The starting design was a 113-residue nanobody directed at a bacterial plasmid stabilization protein.

Target sequence: MNSAKFDPEAQAEFLSAVMYYEKCQEGLGRRFRLLVESAVQKIVESPFIYRTLKAPFRRYLLPKFPYSIIYSIEPDHIRIIAVAHNKRKPGYWSNRFQNLQKSSDK

Starting nanobody: DVQLVESGGGLVQPGGSLRLSCAASESISSYLQIAWYRQGPGEQRELVAVIYMFGRTNYADSVKGRFTISRDNAKNMVYLLMSNLRPEDTAVYYCNRGGSGPWGQGTQVTVSS

Predicted structure:
């Protein structure tokens, strides 16, 4: 499948990082956003070629920024599990995969 | 699991305008992209326009300056505003999350005098 869906926490991490970089320097948040969007598109195009961590997790290491995209390959889409700063605790996102439930926030 | 349903097609004269609508059955804000494709008679399906999660857009060269893709996340809608239509724009138009199935029925646009 050629689509990517962000977990809620990954979407929040992505937005937060964009906002952080834009506060650091005008235009830097836009550059980060474009790089993540490009990276996710590359993952969708060739999901199996990037580094396998511990199954089922895979990692795309972003150039130029200290971030990684943590993802898994689902039957009908690519699941973006985290937009993870490289200095955060390794595997802090791992419970998202095991315990993620479809929307239950009502 | 989102269903995407196309509407707004019709018959128009060359130079005319149409706005296509893509209605989603649930929130589309978490998807990297939503895009419009078209397939003319006897042709391969081709990308027309794409809108990304945070609003960036891209267009096929053949429609740049004439077509505008937009989205309304609150209404779960994606639109394609088509202006200055030409006979070669005649096609079934589809919206999709990434350019692979499943495809909806699409909406027919016919540009003819």
């Amino acid at each position: 499948m050629n689509s990517a869906k962000f977990d809620p926490e990954a979407q929040a991490e992505f937005l937060s990082a964009v906002m952080y970089y834009e506060k650091c320097q005008e235009g830097l948040g836009r550059r980060f956003r474009l790089l993540v969007e490009s990276a996710v598109q590359k993952i969708v195009e060739s999901p199996f070629i990037y580094r396998t961590l511990k199954a089922p997790f895979r990692r795309y290491l972003l150039p130029k920024f200290p971030y990684s995209i943590i993802y898994s390959i689902e039957p009908d889409h690519i699941r973006i599990i985290a937009v993870a700063h490289n200095k955060r605790k390794p595997g802090y996102w791992s419970n998202r995969f095991q315990n993620l439930q479809k929307s239950s926030d009502k | 699991d989102v269903q995407l349903v196309e509407s707004g097609g019709g018959l128009v004269q060359p130079g005319g305008s149409l706005r296509l609508s893509c209605a989603a059955s649930e929130s589309i804000s978490s998807y990297l992209q939503i895009a419009w494709y078209r397939q003319g008679p006897g042709e391969q399906r081709e990308l027309v326009a794409v809108i990304y999660m945070f609003g960036r857009t891209n267009y096929a060269d053949s429609v740049k300056g004439r077509f505008t893709i937009s989205r309304d996340n609150a209404k779960n809608m994606v639109y394609l505003l088509m202006s200055n239509l030409r006979p070669e724009d005649t096609a079934v138009y589809y919206c999709n999350r990434g350019g692979s199935g499943p495809w909806g029925q699409g909406t027919q646009v016919t540009v003819s005098s």

Residues are numbered sequentially along each chain, without an antibody scheme. The nanobody's CDR1 lay along a target strand, with Ser30 and Leu32 making backbone hydrogen bonds to the target's Phe6 and Ala4. Its CDR2 residues Tyr52, Met53, Phe54 and Arg56 met a helical surface that included the target's Phe14, Leu15 and Glu37, while CDR3 reached the target's Asn2.

All structures and binding effects described here were inferred by computation, and none was observed experimentally. Each trial made one swap in the nanobody and compared it with the template, the best design up to that point.

## Trial 1: Tyr31Leu

The CDR1 swap Tyr31Leu was predicted to be harmful. The tyrosine had rested against Lys5 on the target strand, whereas the leucine variant could not be placed reliably. A flat ring may cover the hydrocarbon stem of a lysine better than a branched side chain does. Tyr31 stayed.

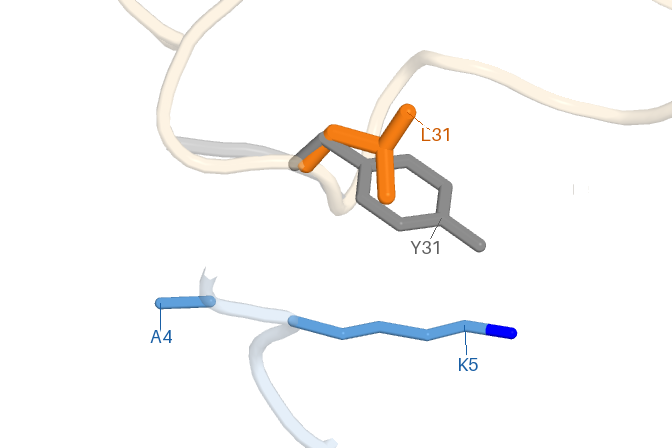
Tyr31Leu, with the old side chain in gray, the new one in orange, and the target's Ala4 and Lys5 in blue. Each close-up shows one of several predicted models, with close polar atoms joined by dashes; the discussion ignores those that don't recur across predictions.

## Trial 2: Gly98Thr

Predicted affinity fell with Gly98Thr in CDR3, and the swap was dropped. The glycine backbone had hydrogen-bonded to the target's Asn2, but with threonine the binding mode became uncertain. Glycine allows backbone angles that are difficult for a β-branched residue, and the loop may have needed that freedom.

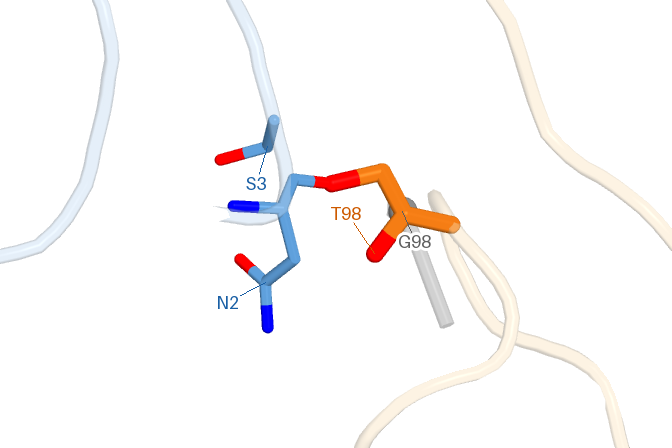
Gly98Thr beside the target's Asn2 and Ser3.

## Trial 3: Leu32Val

Leu32Val in CDR1 was computed to be strongly unfavorable. Besides pairing its backbone with the target's Ala4, the leucine had touched target residues Phe6, Glu37 and Val40, bridging strand and helix. No dependable complex emerged with valine, which is one carbon shorter and may not span that gap. Leucine was kept.

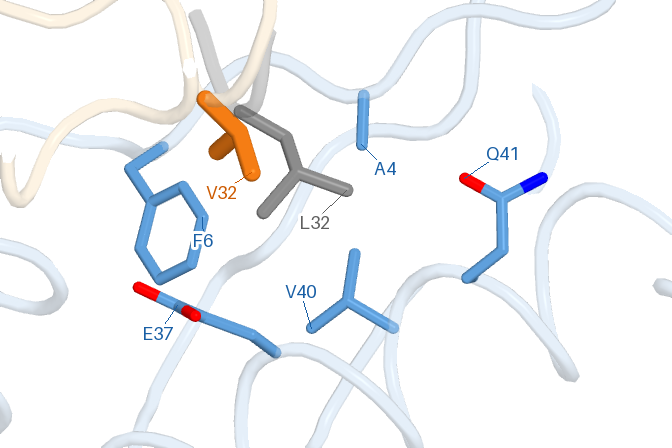
Leu32Val laid onto the template's pose, among the target's Ala4, Phe6, Glu37, Val40 and Gln41.

## Trial 4: Arg97Lys

With Arg97Lys in CDR3, the nanobody was predicted to bind more tightly. Arginine had only grazed the target's Ser3 and Asp76, while lysine settled against Ser3. The binder's Tyr31 also gained contact with that serine, and its Arg56 met the target's Arg33 despite their like charges. The slimmer lysine tip may have let the nanobody sit closer to the strand. This variant became the template.

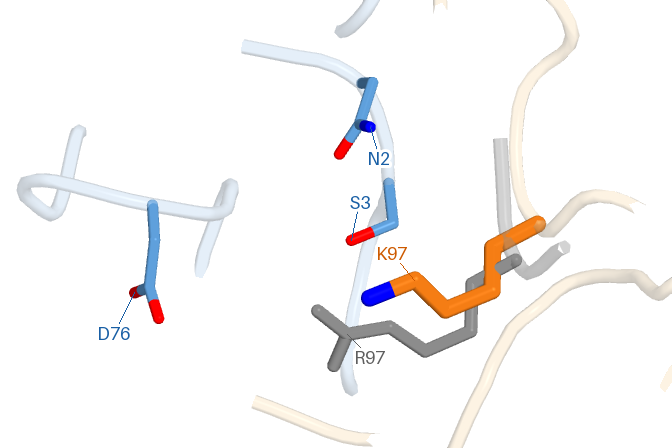
Arg97Lys near the target's Asn2, Ser3 and Asp76.

## Trial 5: Leu32Pro

Predicted affinity fell sharply with Leu32Pro, which was discarded. The variant had no trustworthy placement, but chemistry suggests a reason. Proline lacks an amide hydrogen and constrains the backbone, so it could disrupt the pairing with the target's Ala4, as well as losing leucine's reach toward the helix.

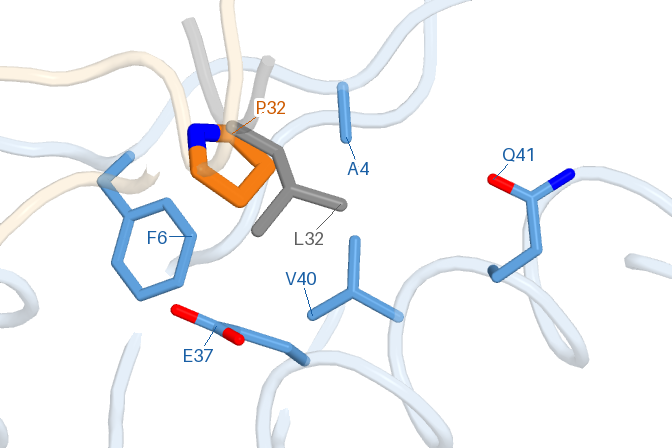
Leu32Pro with the target's Ala4, Phe6, Glu37, Val40 and Gln41.

## Trial 6: Leu32Asp

Leu32Asp was predicted to be very harmful, and the template stood. The variant found no convincing position on the target. Aspartate would put a negative charge beside the target's nonpolar Phe6 and Val40 and its acidic Glu37, probably adding repulsion to the cost of shedding water.

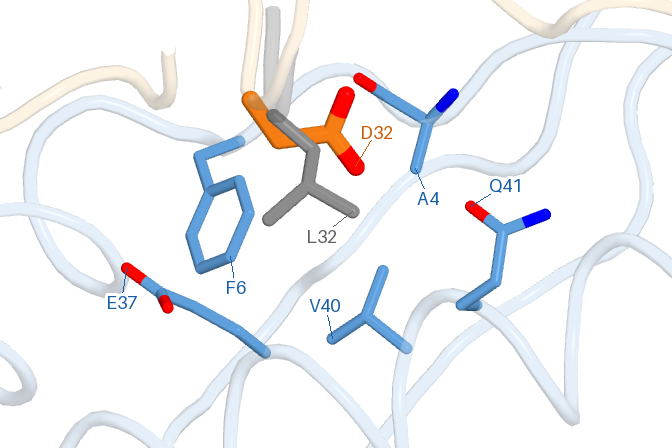
Leu32Asp overlaid on the template's pose, with the target's Ala4, Phe6, Glu37, Val40 and Gln41.

## Trial 7: Tyr52Val

The CDR2 variant Tyr52Val was predicted to bind far more weakly and was set aside. Tyrosine had leaned on the target's helical Glu37, and without it the complex could not be modelled with confidence. Valine was plausibly too short to fill the space left by the ring.

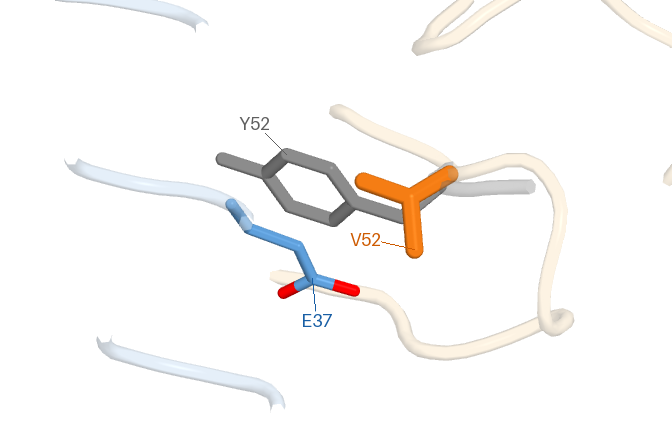
Tyr52Val laid onto the template's pose beside the target's Glu37.

## Trial 8: Phe54Tyr

Phe54Tyr in CDR2 was computed to be unfavorable. In the template, phenylalanine touched the target's Gln11, Phe14 and Leu15. Tyrosine kept the latter two, reached the target's Arg33 and hydrogen-bonded to the Gln11 backbone, while the binder's Tyr31 lost the target's Ser3. A new hydrogen bond may not repay the cost of taking a hydroxyl out of water. The swap was not kept.

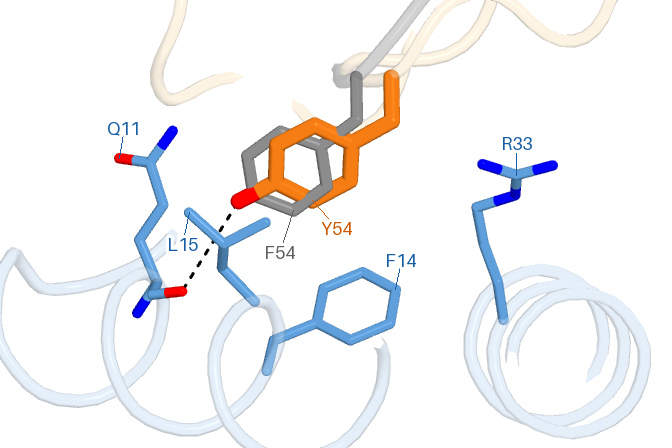
Phe54Tyr against the target's Gln11, Phe14, Leu15 and Arg33.

## Trial 9: Arg56Tyr

Predicted affinity decreased with Arg56Tyr in CDR2. Arginine had formed a salt bridge with the target's Glu37 and lain against its Arg33 and Leu34; tyrosine retained only Arg33. The binder's Leu32 also lost its backbone bond to the target's Ala4. A new salt bridge from binder Glu26 to target Lys5 and a hydrogen bond from binder Lys97 to target Ser3 apparently did not compensate, so arginine remained.

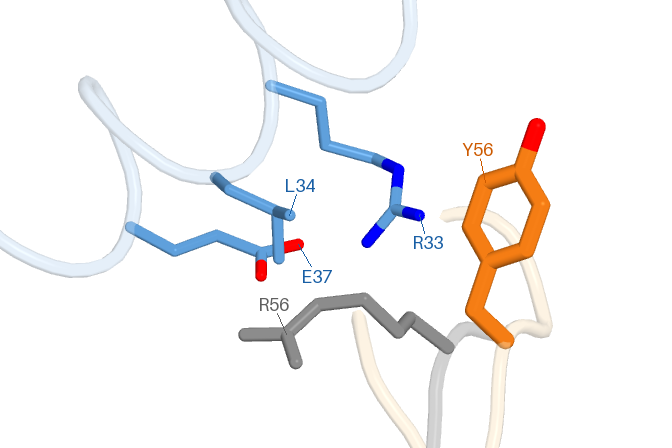
Arg56Tyr facing the target's Arg33, Leu34 and Glu37.

## Trial 10: Tyr52Arg

Tyr52Arg was predicted to be harmful and was not carried forward. Arginine preserved the contact with the target's Glu37 and added a salt bridge to it. Elsewhere, binder Glu26 paired with target Lys5, and binder Phe54 lost target Gln11. These contacts do not readily explain the result, though a flexible chain may be a poor substitute for a rigid ring here.

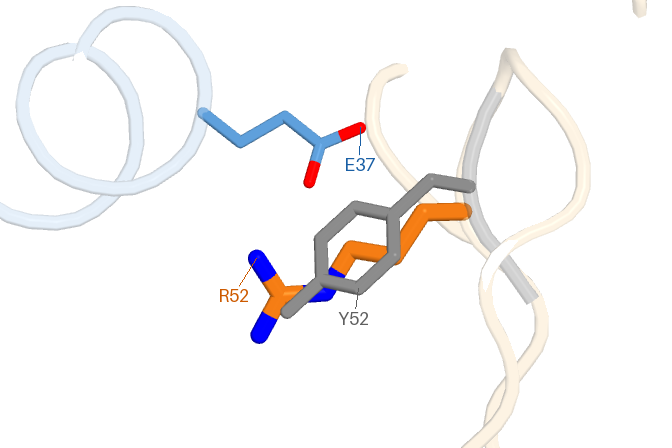
Tyr52Arg next to the target's Glu37.

## Trial 11: Arg56Gln

A large decrease in predicted affinity followed Arg56Gln, leaving the template unchanged. The variant's placement was too uncertain to read contacts from. Glutamine is shorter than arginine and neutral, so it cannot make the salt bridge to the target's Glu37. That loss probably outweighed any relief from repulsion by the target's Arg33.

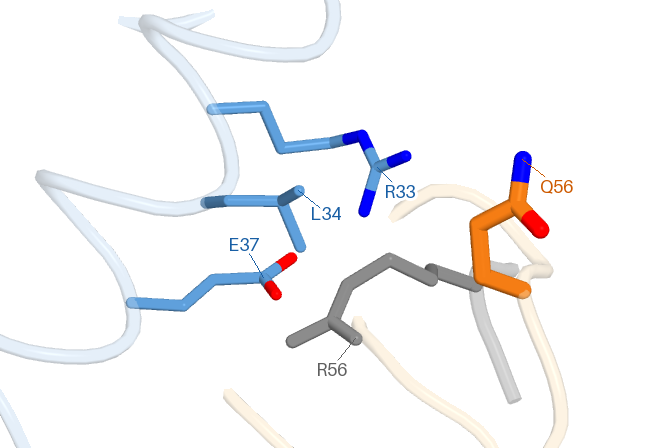
Arg56Gln with the target's Arg33, Leu34 and Glu37.

## Trial 12: Tyr52Ile

Tyr52Ile was computed to be highly unfavorable, so tyrosine stayed. Where the ring had met the target's Glu37, isoleucine, like valine, gave no reliable arrangement. Both β-branched residues cost more than arginine had, suggesting that reach and shape mattered more here than hydrophobicity alone.

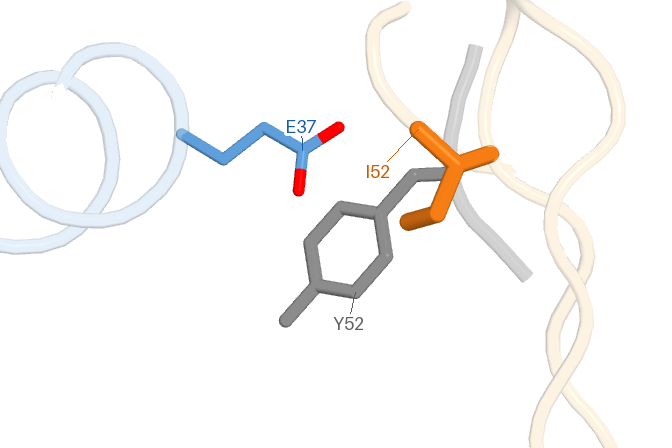
Tyr52Ile beside the target's Glu37.

## Trial 13: Tyr31Trp

Tyr31Trp was predicted to be harmless, with no clear gain, and the template kept its tyrosine. Tryptophan maintained the contacts with the target's Ser3 and Lys5 and extended to its Ala4 and His77. Either aromatic ring seemed sufficient, a reminder that more contact need not raise predicted affinity.

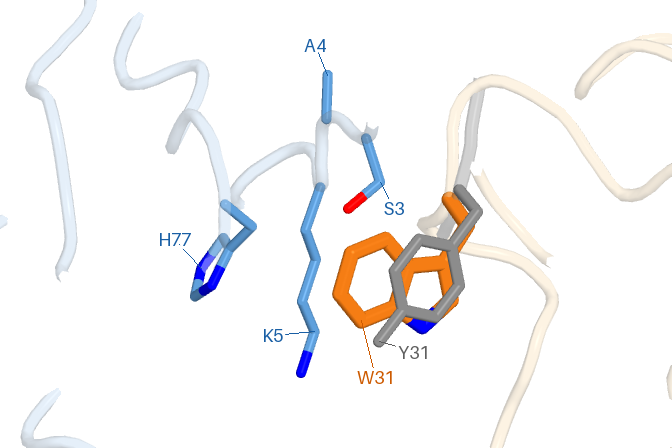
Tyr31Trp with the target's Ser3, Ala4, Lys5 and His77.

## Trial 14: Tyr31Ala

The Tyr31Ala variant was predicted to bind much more weakly and was discarded. Without the ring that had covered the target's Ser3 and Lys5, the nanobody had no well-defined placement. With tryptophan neutral, leucine costly and alanine costlier still, this site appeared to need a broad, flat side chain.

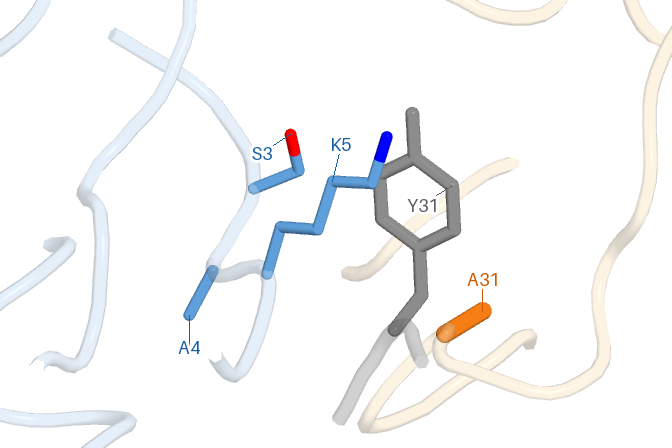
Tyr31Ala superimposed on the template's pose, near the target's Ser3, Ala4 and Lys5.

## Trial 15: Phe54Leu

Predicted affinity rose with Phe54Leu. Leucine held on to the target's Phe14 and Leu15 and traded its Gln11 for its Arg33, while the binder's Met53 regained a contact with Phe14 seen in the starting design. Given the result with tyrosine, a smaller, wholly nonpolar side chain may have fitted this helical patch better. The swap joined Arg97Lys in the template.

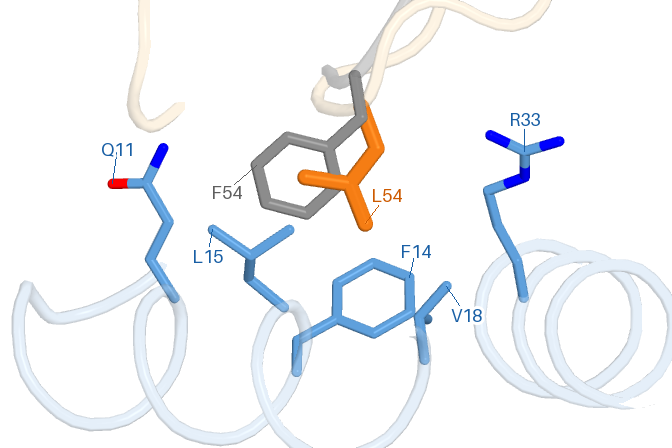
Phe54Leu among the target's Gln11, Phe14, Leu15, Val18 and Arg33.

## Trial 16: Gly99Arg

Gly99Arg in CDR3 was predicted to be helpful and entered the template. Glycine had made no lasting contact, whereas arginine lay against the target's Gln41 and formed a salt bridge with its Glu45. The binder's Asn96 and Ser100 backbone also gained hydrogen bonds to the target's Asn2. The benefit may have come from reaching the helix, from a better-seated loop, or both.

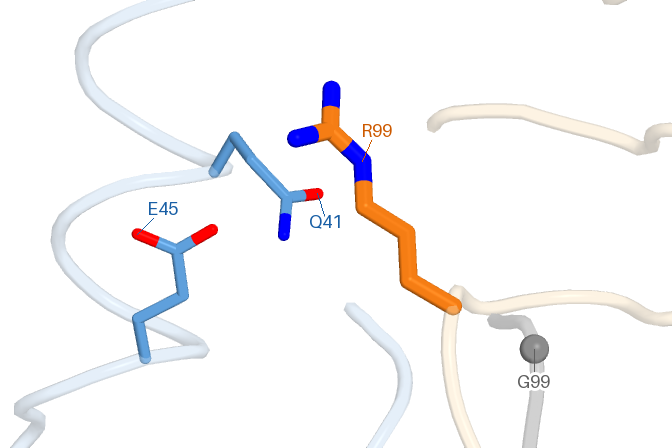
Gly99Arg with the target's Gln41 and Glu45.

## Trial 17: Arg56Ile

Arg56Ile was computed to be unfavorable and was dropped. Isoleucine touched only the target's Arg33, giving up its Leu34 and the salt bridge to its Glu37. The bridge from binder Arg99 to target Glu45 also disappeared. Aromatic, polar and aliphatic replacements had now all lowered predicted affinity, pointing to a need for arginine's length and charge.

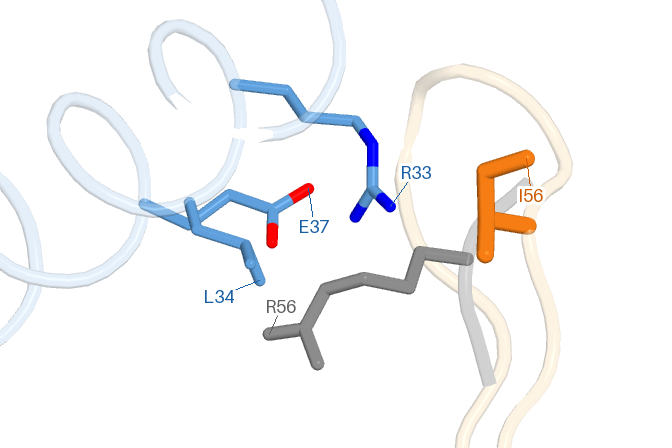
Arg56Ile opposite the target's Arg33, Leu34 and Glu37.

## Trial 18: Met53Ile

Predicted affinity increased with Met53Ile in CDR2, and the swap was kept. Both side chains touched the target's Phe6, Gln11 and Phe14, so the contacts alone do not explain the gain. Isoleucine has fewer rotatable bonds and may give up less freedom on entering the same site.

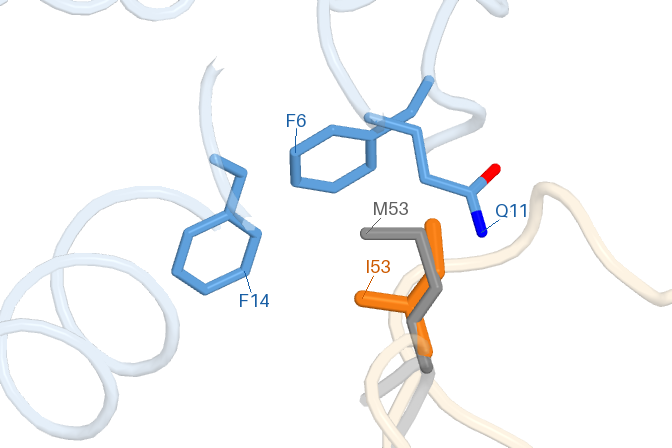
Met53Ile against the target's Phe6, Gln11 and Phe14.

## The resulting design

The best design combined Met53Ile, Phe54Leu, Arg97Lys and Gly99Arg. It was predicted to bind far more tightly than the start, with a confidently modelled interface.

Final nanobody: DVQLVESGGGLVQPGGSLRLSCAASESISSYLQIAWYRQGPGEQRELVAVIYILGRTNYADSVKGRFTISRDNAKNMVYLLMSNLRPEDTAVYYCNKGRSGPWGQGTQVTVSS

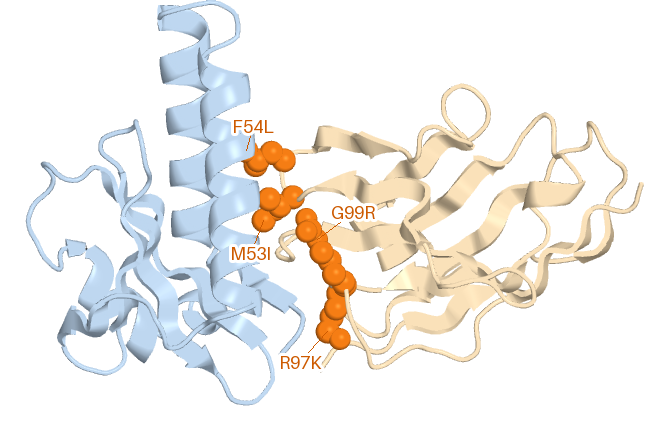
The whole final complex, with the target in pale blue, the binder in pale orange, and side chains that differ from the start as orange spheres.

## What the target wants

Along the target strand, the predictions favored CDR1 backbone pairing, an aromatic ring at binder position 31, and leucine at 32 to reach the target's Phe6 and Val40. On the helices, they favored the nonpolar binder residues Ile53 and Leu54 around the target's Phe14, with binder Tyr52 resting on the target's Glu37 and binder Arg56 pairing with its charge.

In CDR3, they favored Lys97 against the target's Ser3, glycine at 98, and Arg99 against the target's Gln41, while nearby binder residues hydrogen-bonded to the target's Asn2. The salt bridge from Arg99 to the target's Glu45 was absent from the final model, making it a less certain feature.

The largest predicted losses came from valine, proline or aspartate at binder position 32, alanine at 31, β-branched residues at 52 and glutamine at 56. The predictions also argued against adding polar contacts for their own sake, since Phe54Tyr and Tyr52Arg each gained one and still lowered predicted affinity.